Substitutions in a minibinder against a Strongyloidea BH4_2 domain-containing protein

The binder covered a mostly helical surface on a BH4_2 domain-containing protein from Strongyloidea, where nonpolar side chains lay among acidic and basic ones. The target sequence may represent a single domain of that protein. The binder had 71 residues in three helices, with the second supplying most of the starting interface.

Target sequence: MSDSEQDGPDFEEPRLEVEGFVVDYLSWRIEQDHLEWYEQPELPYGVQPEHEMMRKVCYIFERRHKAELNELANELLENEYLTFSRYCEPNSTHLQVVDEFGRTADEMENGMSYGRLVGLISFSGLVGARLYARNFRREVQQLSTYTAKFIDKRIRLTWAEDDRNWVSCSETTISRLLFGYC

Starting binder: MTLEELSEEEARAFLSRLKRRFSAAFRAAGSPRAKMKVLYVEEDVGFELAEGASVEDIEAEVERRLKEILA

This is the structural model for those sequences.
């Protein structure tokens, strides 16, 4: 592994692929519930420092909005609806829930902002941990892939032009903590 | 004025006022989609303030965005 030219946007840097961030966060979030994601895809470049920063950022988001996110997850993942969909419909209902959260962000001004990015990864982690605890393991893999593709498509549209990157997102969050947002 | 230019007490009061406003908007929202939008606005504003947005502009913008969501 050599350190080549680093001037391009983060989504073109292999060690900072969006899938790596999503896989790392989901794995870490499942571990917070004292579970282990046995089917976790390998991270070809290992856990990166930027992954560890995003763990903190996304978990802070979840803790800050704990009641609200759990209410949304409950409303969208109703036990009867998910159970019915698994046995009677295509098993993509879990993707529809996260897709709803992501598409709501798309409807709003300014595309994939840092706040929406953090929210989407964080909510995907919450949903993924719930699915894993209920033994919906295939669904966790599908969720990871879907979320990564969703985010990757959107950051490719704006991050180079807007001079955005994973480090800036994390550093801005540190500034928010100094003002007591938690 | 930016958040950093406020005194510590003024900044805390401002942020507390915003949090109460967002909580009220979330409870008033009539659908899951509207609730999601309120959460996204709250996080966007947090980043905008951290990036140096004027607190006066933010207060006006928050009301505009929430009014549109809750309409």
């Amino acid at each position: 592994m050599s350190d080549s030219e680093q001037d391009g946007p983060d989504f073109e840097e292999p060690r900072l692929e969006v899938e790596g961030f999503v896989v790392d966060y989901l794995s870490w979030r499942i571990e917070q519930d004292h579970l282990e994601w046995y089917e976790q895809p390998e991270l070809p470049y290992g856990v990166q420092p930027e992954h560890e920063m995003m763990r903190k950022v996304c978990y802070i988001f979840e803790r800050r909005h704990k009641a609200e996110l759990n209410e949304l997850a409950n409303e969208l993942l109703e036990n009867e609806y998910l159970t019915f969909s698994r046995y009677c419909e295509p098993n993509s209902t879990h993707l529809q829930v996260v897709d709803e959260f992501g598409r709501t962000a798309d409807e709003m001004e300014n595309g994939m902002s840092y706040g929406r990015l953090v929210g989407l990864i964080s909510f995907s982690g919450l949903v993924g941990a719930r699915l894993y605890a209920r033994n919906f393991r295939r669904e966790v893999q599908q969720l990871s892939t879907y979320t990564a593709k969703f985010i990757d498509k959107r950051i490719r549209l704006t991050w180079a032009e807007d001079d955005r990157n994973w480090v800036s997102c994390s550093e801005t969050t540190i500034s928010r903590l100094l003002f007591g947002y938690c | 004025m930016t958040l950093e230019e406020l005194s510590e007490e003024e900044a805390r009061a401002f942020l507390s006022r915003l949090k109460r406003r967002f909580s009220a908007a979330f409870r008033a929202a009539g659908s899951p989609r509207a609730k999601m939008k309120v959460l996204y606005v709250e996080e966007d504003v947090g980043f905008e303030l951290a990036e140096g947005a004027s607190v006066e502009d933010i207060e006006a913008e928050v009301e505009r965005r929430l009014k549109e969501i809750l309409a």

All structures and changes in binding described here were predicted by computation, and none was measured. Each mutant was built on the current lead, the best design up to that point, and compared with it. Substitutions always refer to the binder.

Mutant 1. L15Y, in helix 1, performed about as well as the starting design in silico. Leucine had rested against target Y181, and tyrosine kept that contact while also reaching G180. The larger ring seemed to fit without adding anything useful, so leucine stayed.

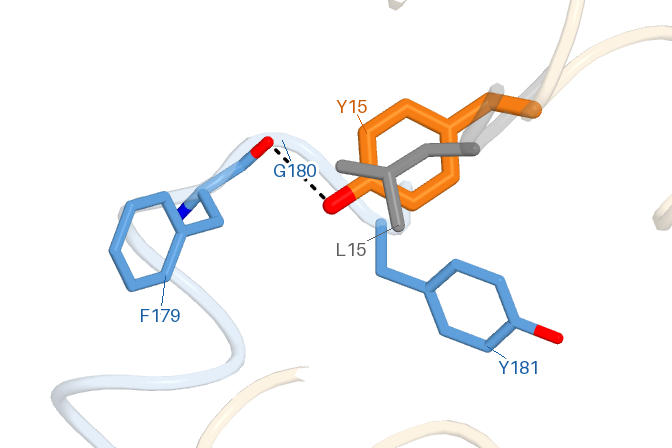
L15Y beside target F179, G180 and Y181, with the old side chain in gray, the new one in orange and target residues in blue. The close-ups each come from a single predicted structure, whose polar contacts are dashed; the discussion ignores those that don't recur across predictions.

Mutant 2. With K19Q in helix 1 and M36H in helix 2, the design underperformed badly in silico. K19 had only grazed target R64 and H65, whereas M36 had nestled among target L72, E100, F101 and T104. The mutant could not be placed reliably, leaving its contacts unknown. A polar ring may suit that largely nonpolar site less than flexible methionine, though neither substitution was tested alone.

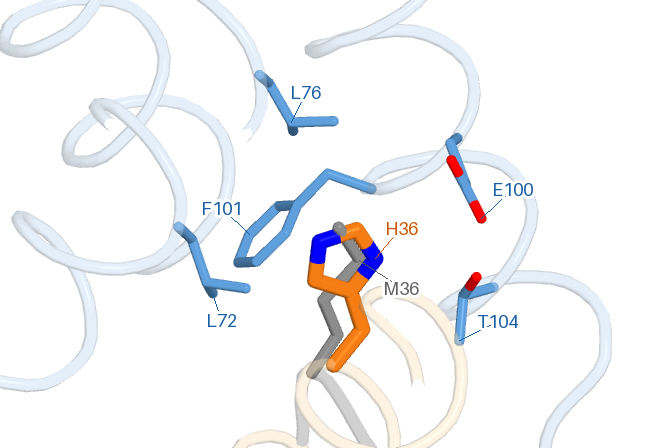
M36H with target L72, L76, E100, F101 and T104.

Mutant 3. E42Q and G46N, both in helix 2, together outperformed the current lead in silico. Q42 kept glutamate's contact with target H65 and added a hydrogen bond to the backbone of target C182. G46 had scarcely met the target, but N46 lay against Y181 and also hydrogen-bonded to the C182 backbone. Binder L15 and L18 gained contact with C182, while binder E43 lost a hydrogen bond to target H65. The neutral amides plausibly secured the end of the target chain, although their separate contributions were unresolved. Both were carried forward.

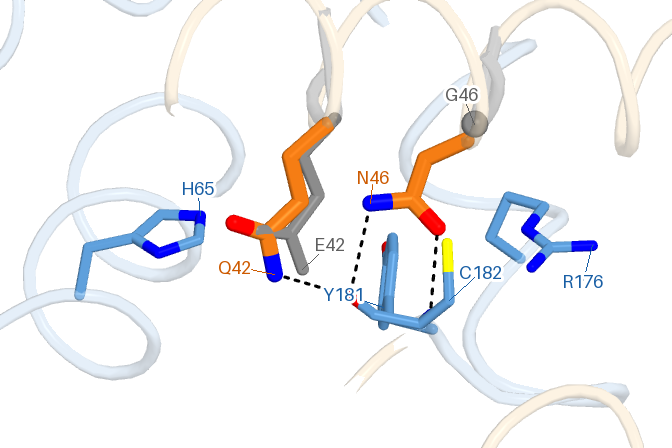
G46N and E42Q with target H65, R176, Y181 and C182.

Mutant 4. D44N, in helix 2, underperformed by a wide margin in silico. Aspartate had formed a hydrogen bond with target S113 and a salt bridge with target R116. Asparagine made neither and merely brushed R116. Because the two side chains are nearly the same shape, the result pointed to a need for negative charge here.

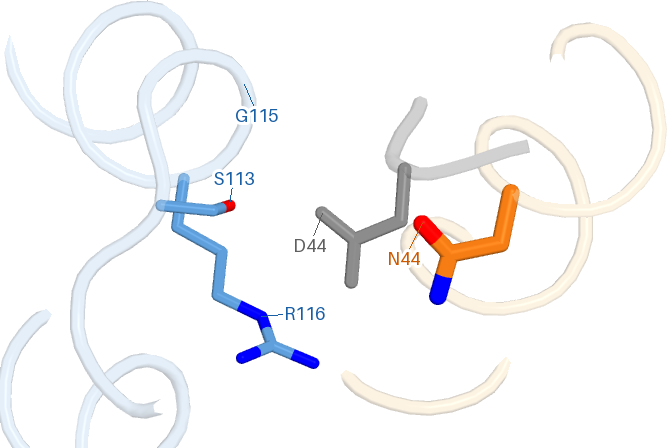
D44N with target S113, G115 and R116.

Mutant 5. The helix 3 substitution R64N underperformed in silico. Binder R64 had formed a salt bridge with target E109, while the shorter, neutral asparagine found no lasting partner. Losing that charge pair was a likely cause, though contacts also shifted around the target's C-terminal tail.

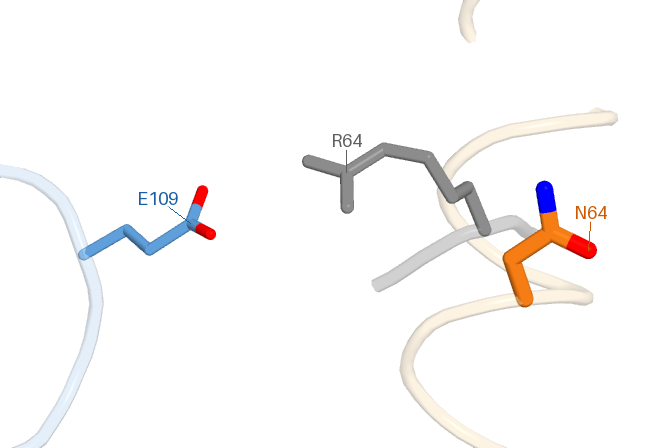
Binder R64N with target E109.

Mutant 6. Combining L15V with N46H gave a mutant that greatly underperformed in silico. Valine still touched target Y181 and C182 but no longer reached G180. Histidine stayed against Y181 and hydrogen-bonded to the backbone of target R176 and F179 instead of C182. Binder Q42 lost its bond to C182 too. The new bonds apparently did not make up for the disturbed hold on the tail, but either substitution could have been responsible.

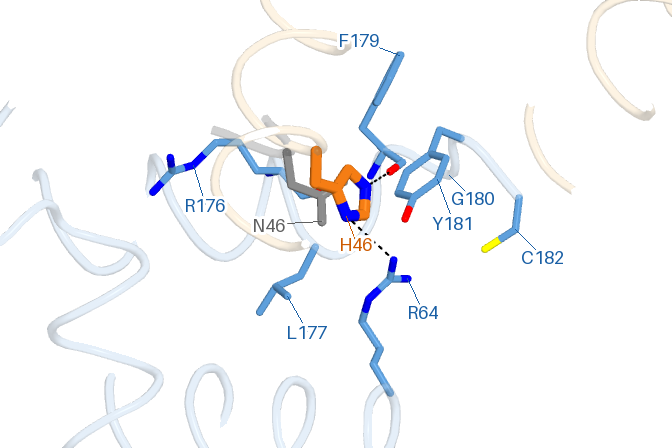
N46H with target R64, R176, L177, F179, G180, Y181 and C182.

Mutant 7. P32I and Y40I, both in helix 2, underperformed as a pair in silico. I32 added target E75 to proline's contact with L76. I40 retained tyrosine's packing against target F101, T104, A105, M108 and R116, but lacked its hydrogen bond to the F101 backbone. Isoleucine may have filled this site less well than the aromatic ring, although P32I could also have contributed.

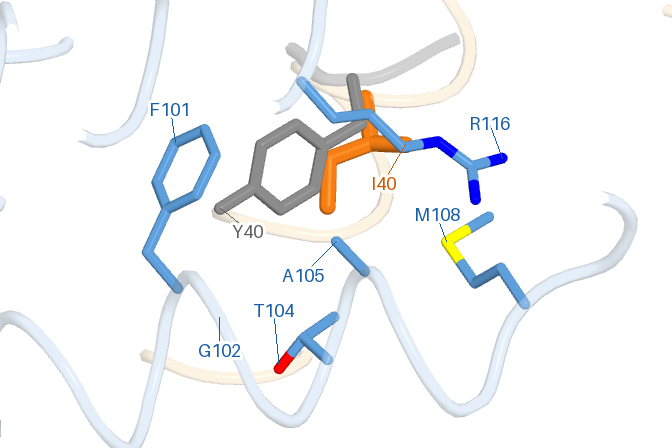
Y40I with target F101, G102, T104, A105, M108 and R116.

Mutant 8. E4W, in the N-terminal loop, and K37I, in helix 2, led to severe underperformance in silico. Tryptophan touched target F179 just as glutamate had. K37 had lain along target T104 and M108 and formed a salt bridge with E107, whereas isoleucine kept only T104. The lost reach and charge may have mattered, as may the accompanying loss of tail contacts by binder L15 and L18.

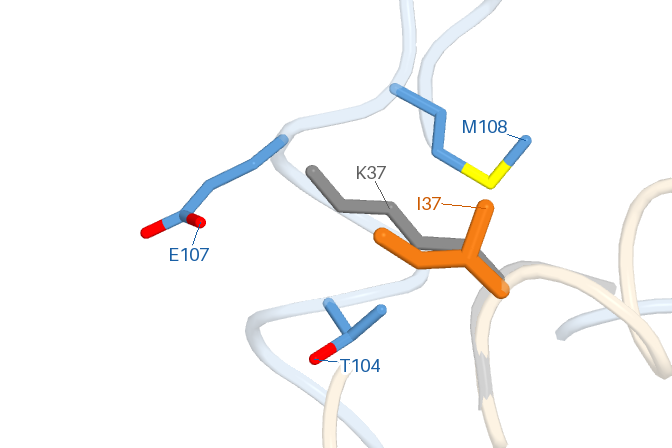
K37I with target T104, E107 and M108.

Mutant 9. The mutant carrying L18H and F47S underperformed the current lead in silico. In helix 1, histidine gave up leucine's contact with target C182. In helix 2, F47 had fitted among target Y114, G115, V118, C169 and T172, while serine touched only R176. Both substitutions removed nonpolar packing, and a new salt bridge from binder E51 to target R176 evidently did not compensate.

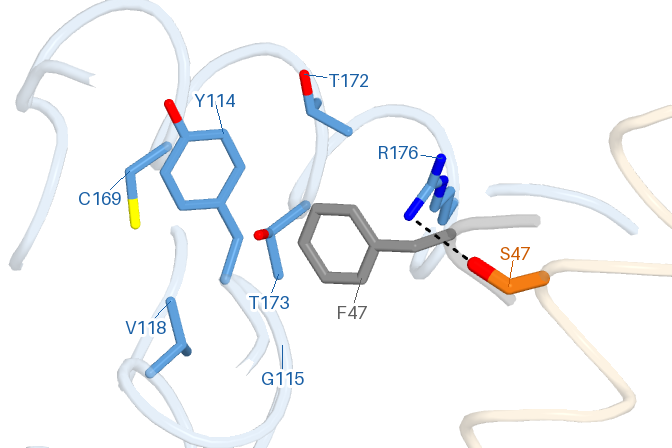
F47S with target Y114, G115, V118, C169, T172, T173 and R176.

Mutant 10. L15K with L49E underperformed markedly in silico. Of leucine's partners, target G180, Y181 and C182, K15 retained only Y181. L49, in helix 2, had been at the fringe of the interface, and E49 now touched Y181. Binder D44 also lost its hydrogen bond to target S113. Replacing leucines with charged residues may have unsettled the packing around the tail.

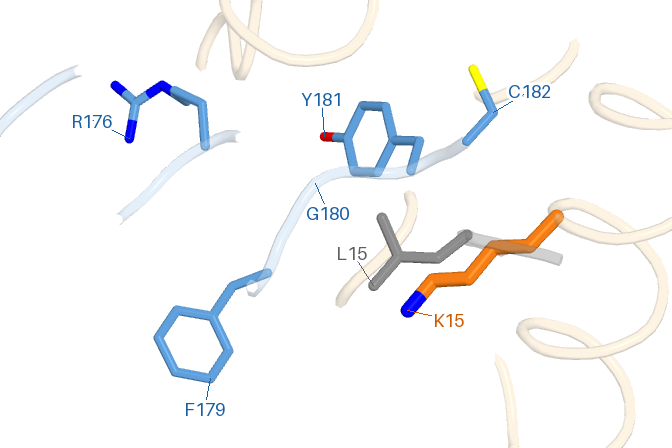
L15K with target R176, F179, G180, Y181 and C182.

Mutant 11. Introducing K35E and E68V caused the design to underperform heavily in silico. K35, in helix 2, had formed a salt bridge with target E71. Glutamate kept its packing on target L72 but brought negative charge near E71 and E75. In helix 3, valine removed the like-charge approach of binder E68 to target E109. Any relief there was probably outweighed by the charge reversal at position 35.

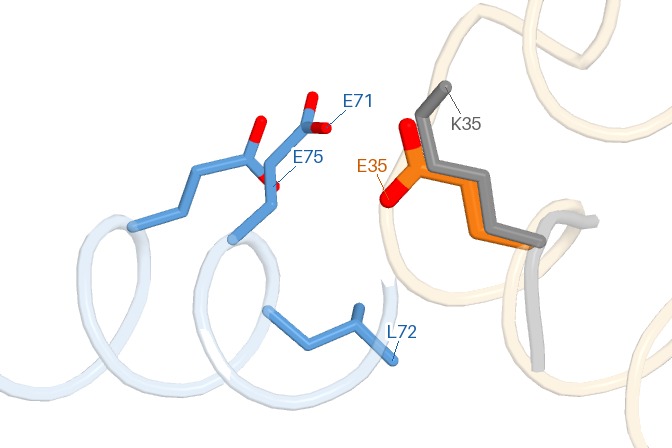
K35E with target E71, L72 and E75.

Mutant 12. F14V, in helix 1, outperformed the current lead in silico. Neither phenylalanine nor valine made a persistent target contact, so local contacts did not explain the gain. Elsewhere, binder D44 gained a hydrogen bond to the backbone of target G115, binder V45 met target C182, and binder E68 no longer approached target E109, although binder R33 came near the like-charged target R103. The smaller side chain may have let the helices settle differently. V14 was carried forward.

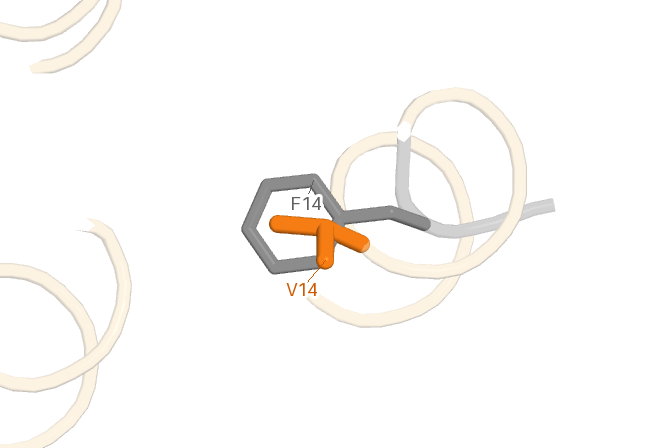
F14V, with no target residue close enough to be drawn.

Mutant 13. E43V, in helix 2, underperformed in silico. Valine preserved glutamate's packing against target F61 and G115 but could not form its salt bridge with target R64. Binder L15 and L18 also lost tail contacts. The position appeared to benefit from an acidic tip as well as packing.

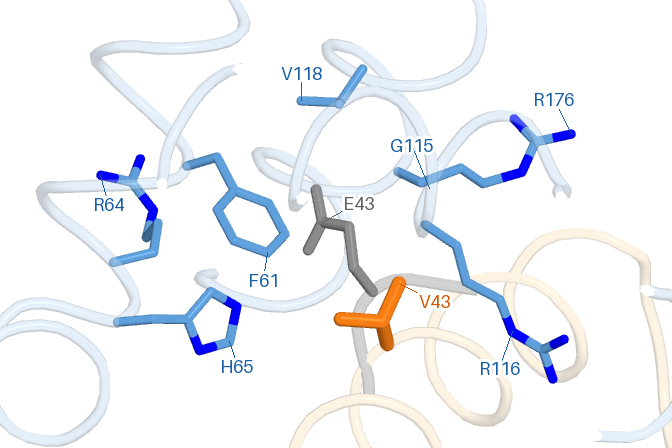
E43V with target F61, R64, H65, G115, R116, V118 and R176.

Mutant 14. N46D plus E68Y substantially underperformed in silico. D46 formed a salt bridge with target R64, abandoning asparagine's contact with Y181 and hydrogen bond to the C182 backbone. Binder position 68 had no stable contact before or after. Aspartate lacks the amide's hydrogen-bond donor, which could explain the looser hold on the tail, though an indirect effect of E68Y was not excluded.

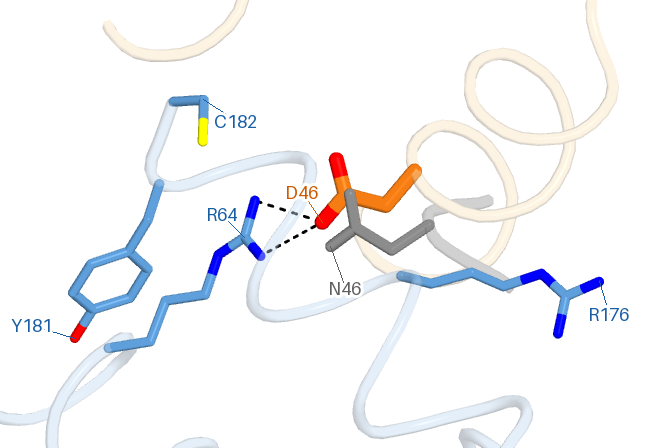
N46D with target R64, R176, Y181 and C182.

Mutant 15. Paired, L18M and E51W underperformed sharply in silico. Methionine maintained leucine's contact with target C182. E51, in helix 2, had only skimmed target Y114 and T172, while tryptophan lay against R176 and F179. Meanwhile, binder E43 lost its salt bridge, D44 its bond to target G115, and F47 its contact with target Y114. The bulky ring may have gained peripheral packing by displacing the central helix.

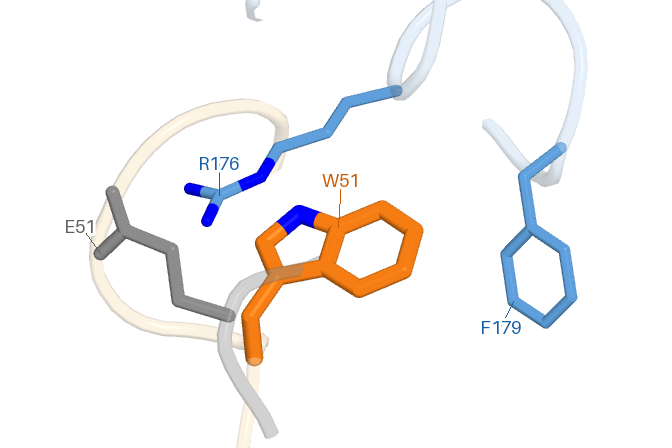
E51W with target R176 and F179, the old binder overlaid on the new pose.

Mutant 16. Y40L, in helix 2, strongly underperformed in silico. In the current lead, tyrosine sat against target F101, R116 and G119. Leucine kept F101 and R116 and touched T104, A105 and M108, but missed G119. Binder D44 also lost its hydrogen bond to target S113. Consistent with the earlier Y40I mutant, an aliphatic side chain seemed a poor replacement for the long, flat ring.

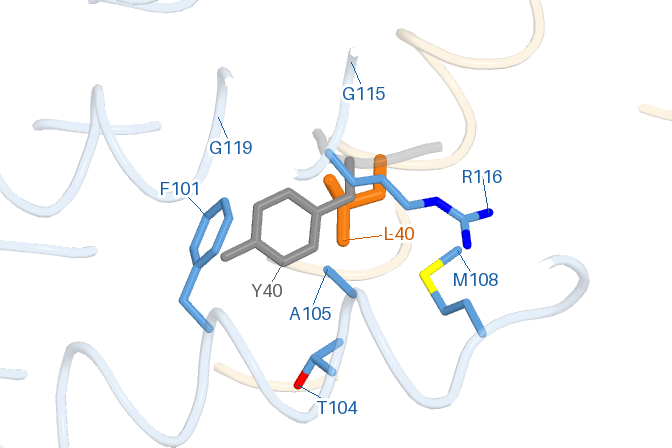
Y40L with target F101, T104, A105, M108, G115, R116 and G119.

The best design was mutant 12, carrying F14V, E42Q and G46N. It far outperformed the starting binder in silico, and its interface was predicted with confidence.

Final binder: MTLEELSEEEARAVLSRLKRRFSAAFRAAGSPRAKMKVLYVQEDVNFELAEGASVEDIEAEVERRLKEILA

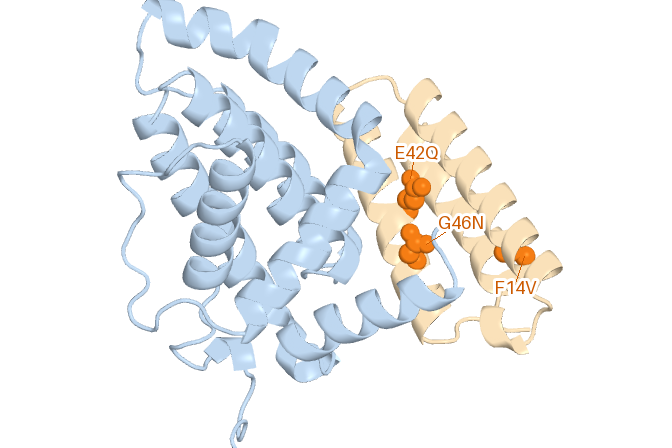
The final complex, with the target in pale blue, the binder in pale orange and side chains that differ from the start as orange spheres.

Against this target, the predictions favored an interface carried by helix 2. Single substitutions supported tyrosine at binder position 40, acids at 43 and 44 facing target R64 and R116, and arginine at binder position 64. They also favored valine over phenylalanine at 14, away from the interface. Paired substitutions suggested, less firmly, nonpolar M36 and F47, lysines at 35 and 37, and neutral amides at 42 and 46 to bond with the backbone of target C182. Binder L15 and L18 packed against the same tail, with tyrosine tolerated at 15. The predictions disfavored removing established salt bridges, placing an acid near target E71 and E75, putting polar residues into nonpolar sites, and adding peripheral contacts at the expense of central ones.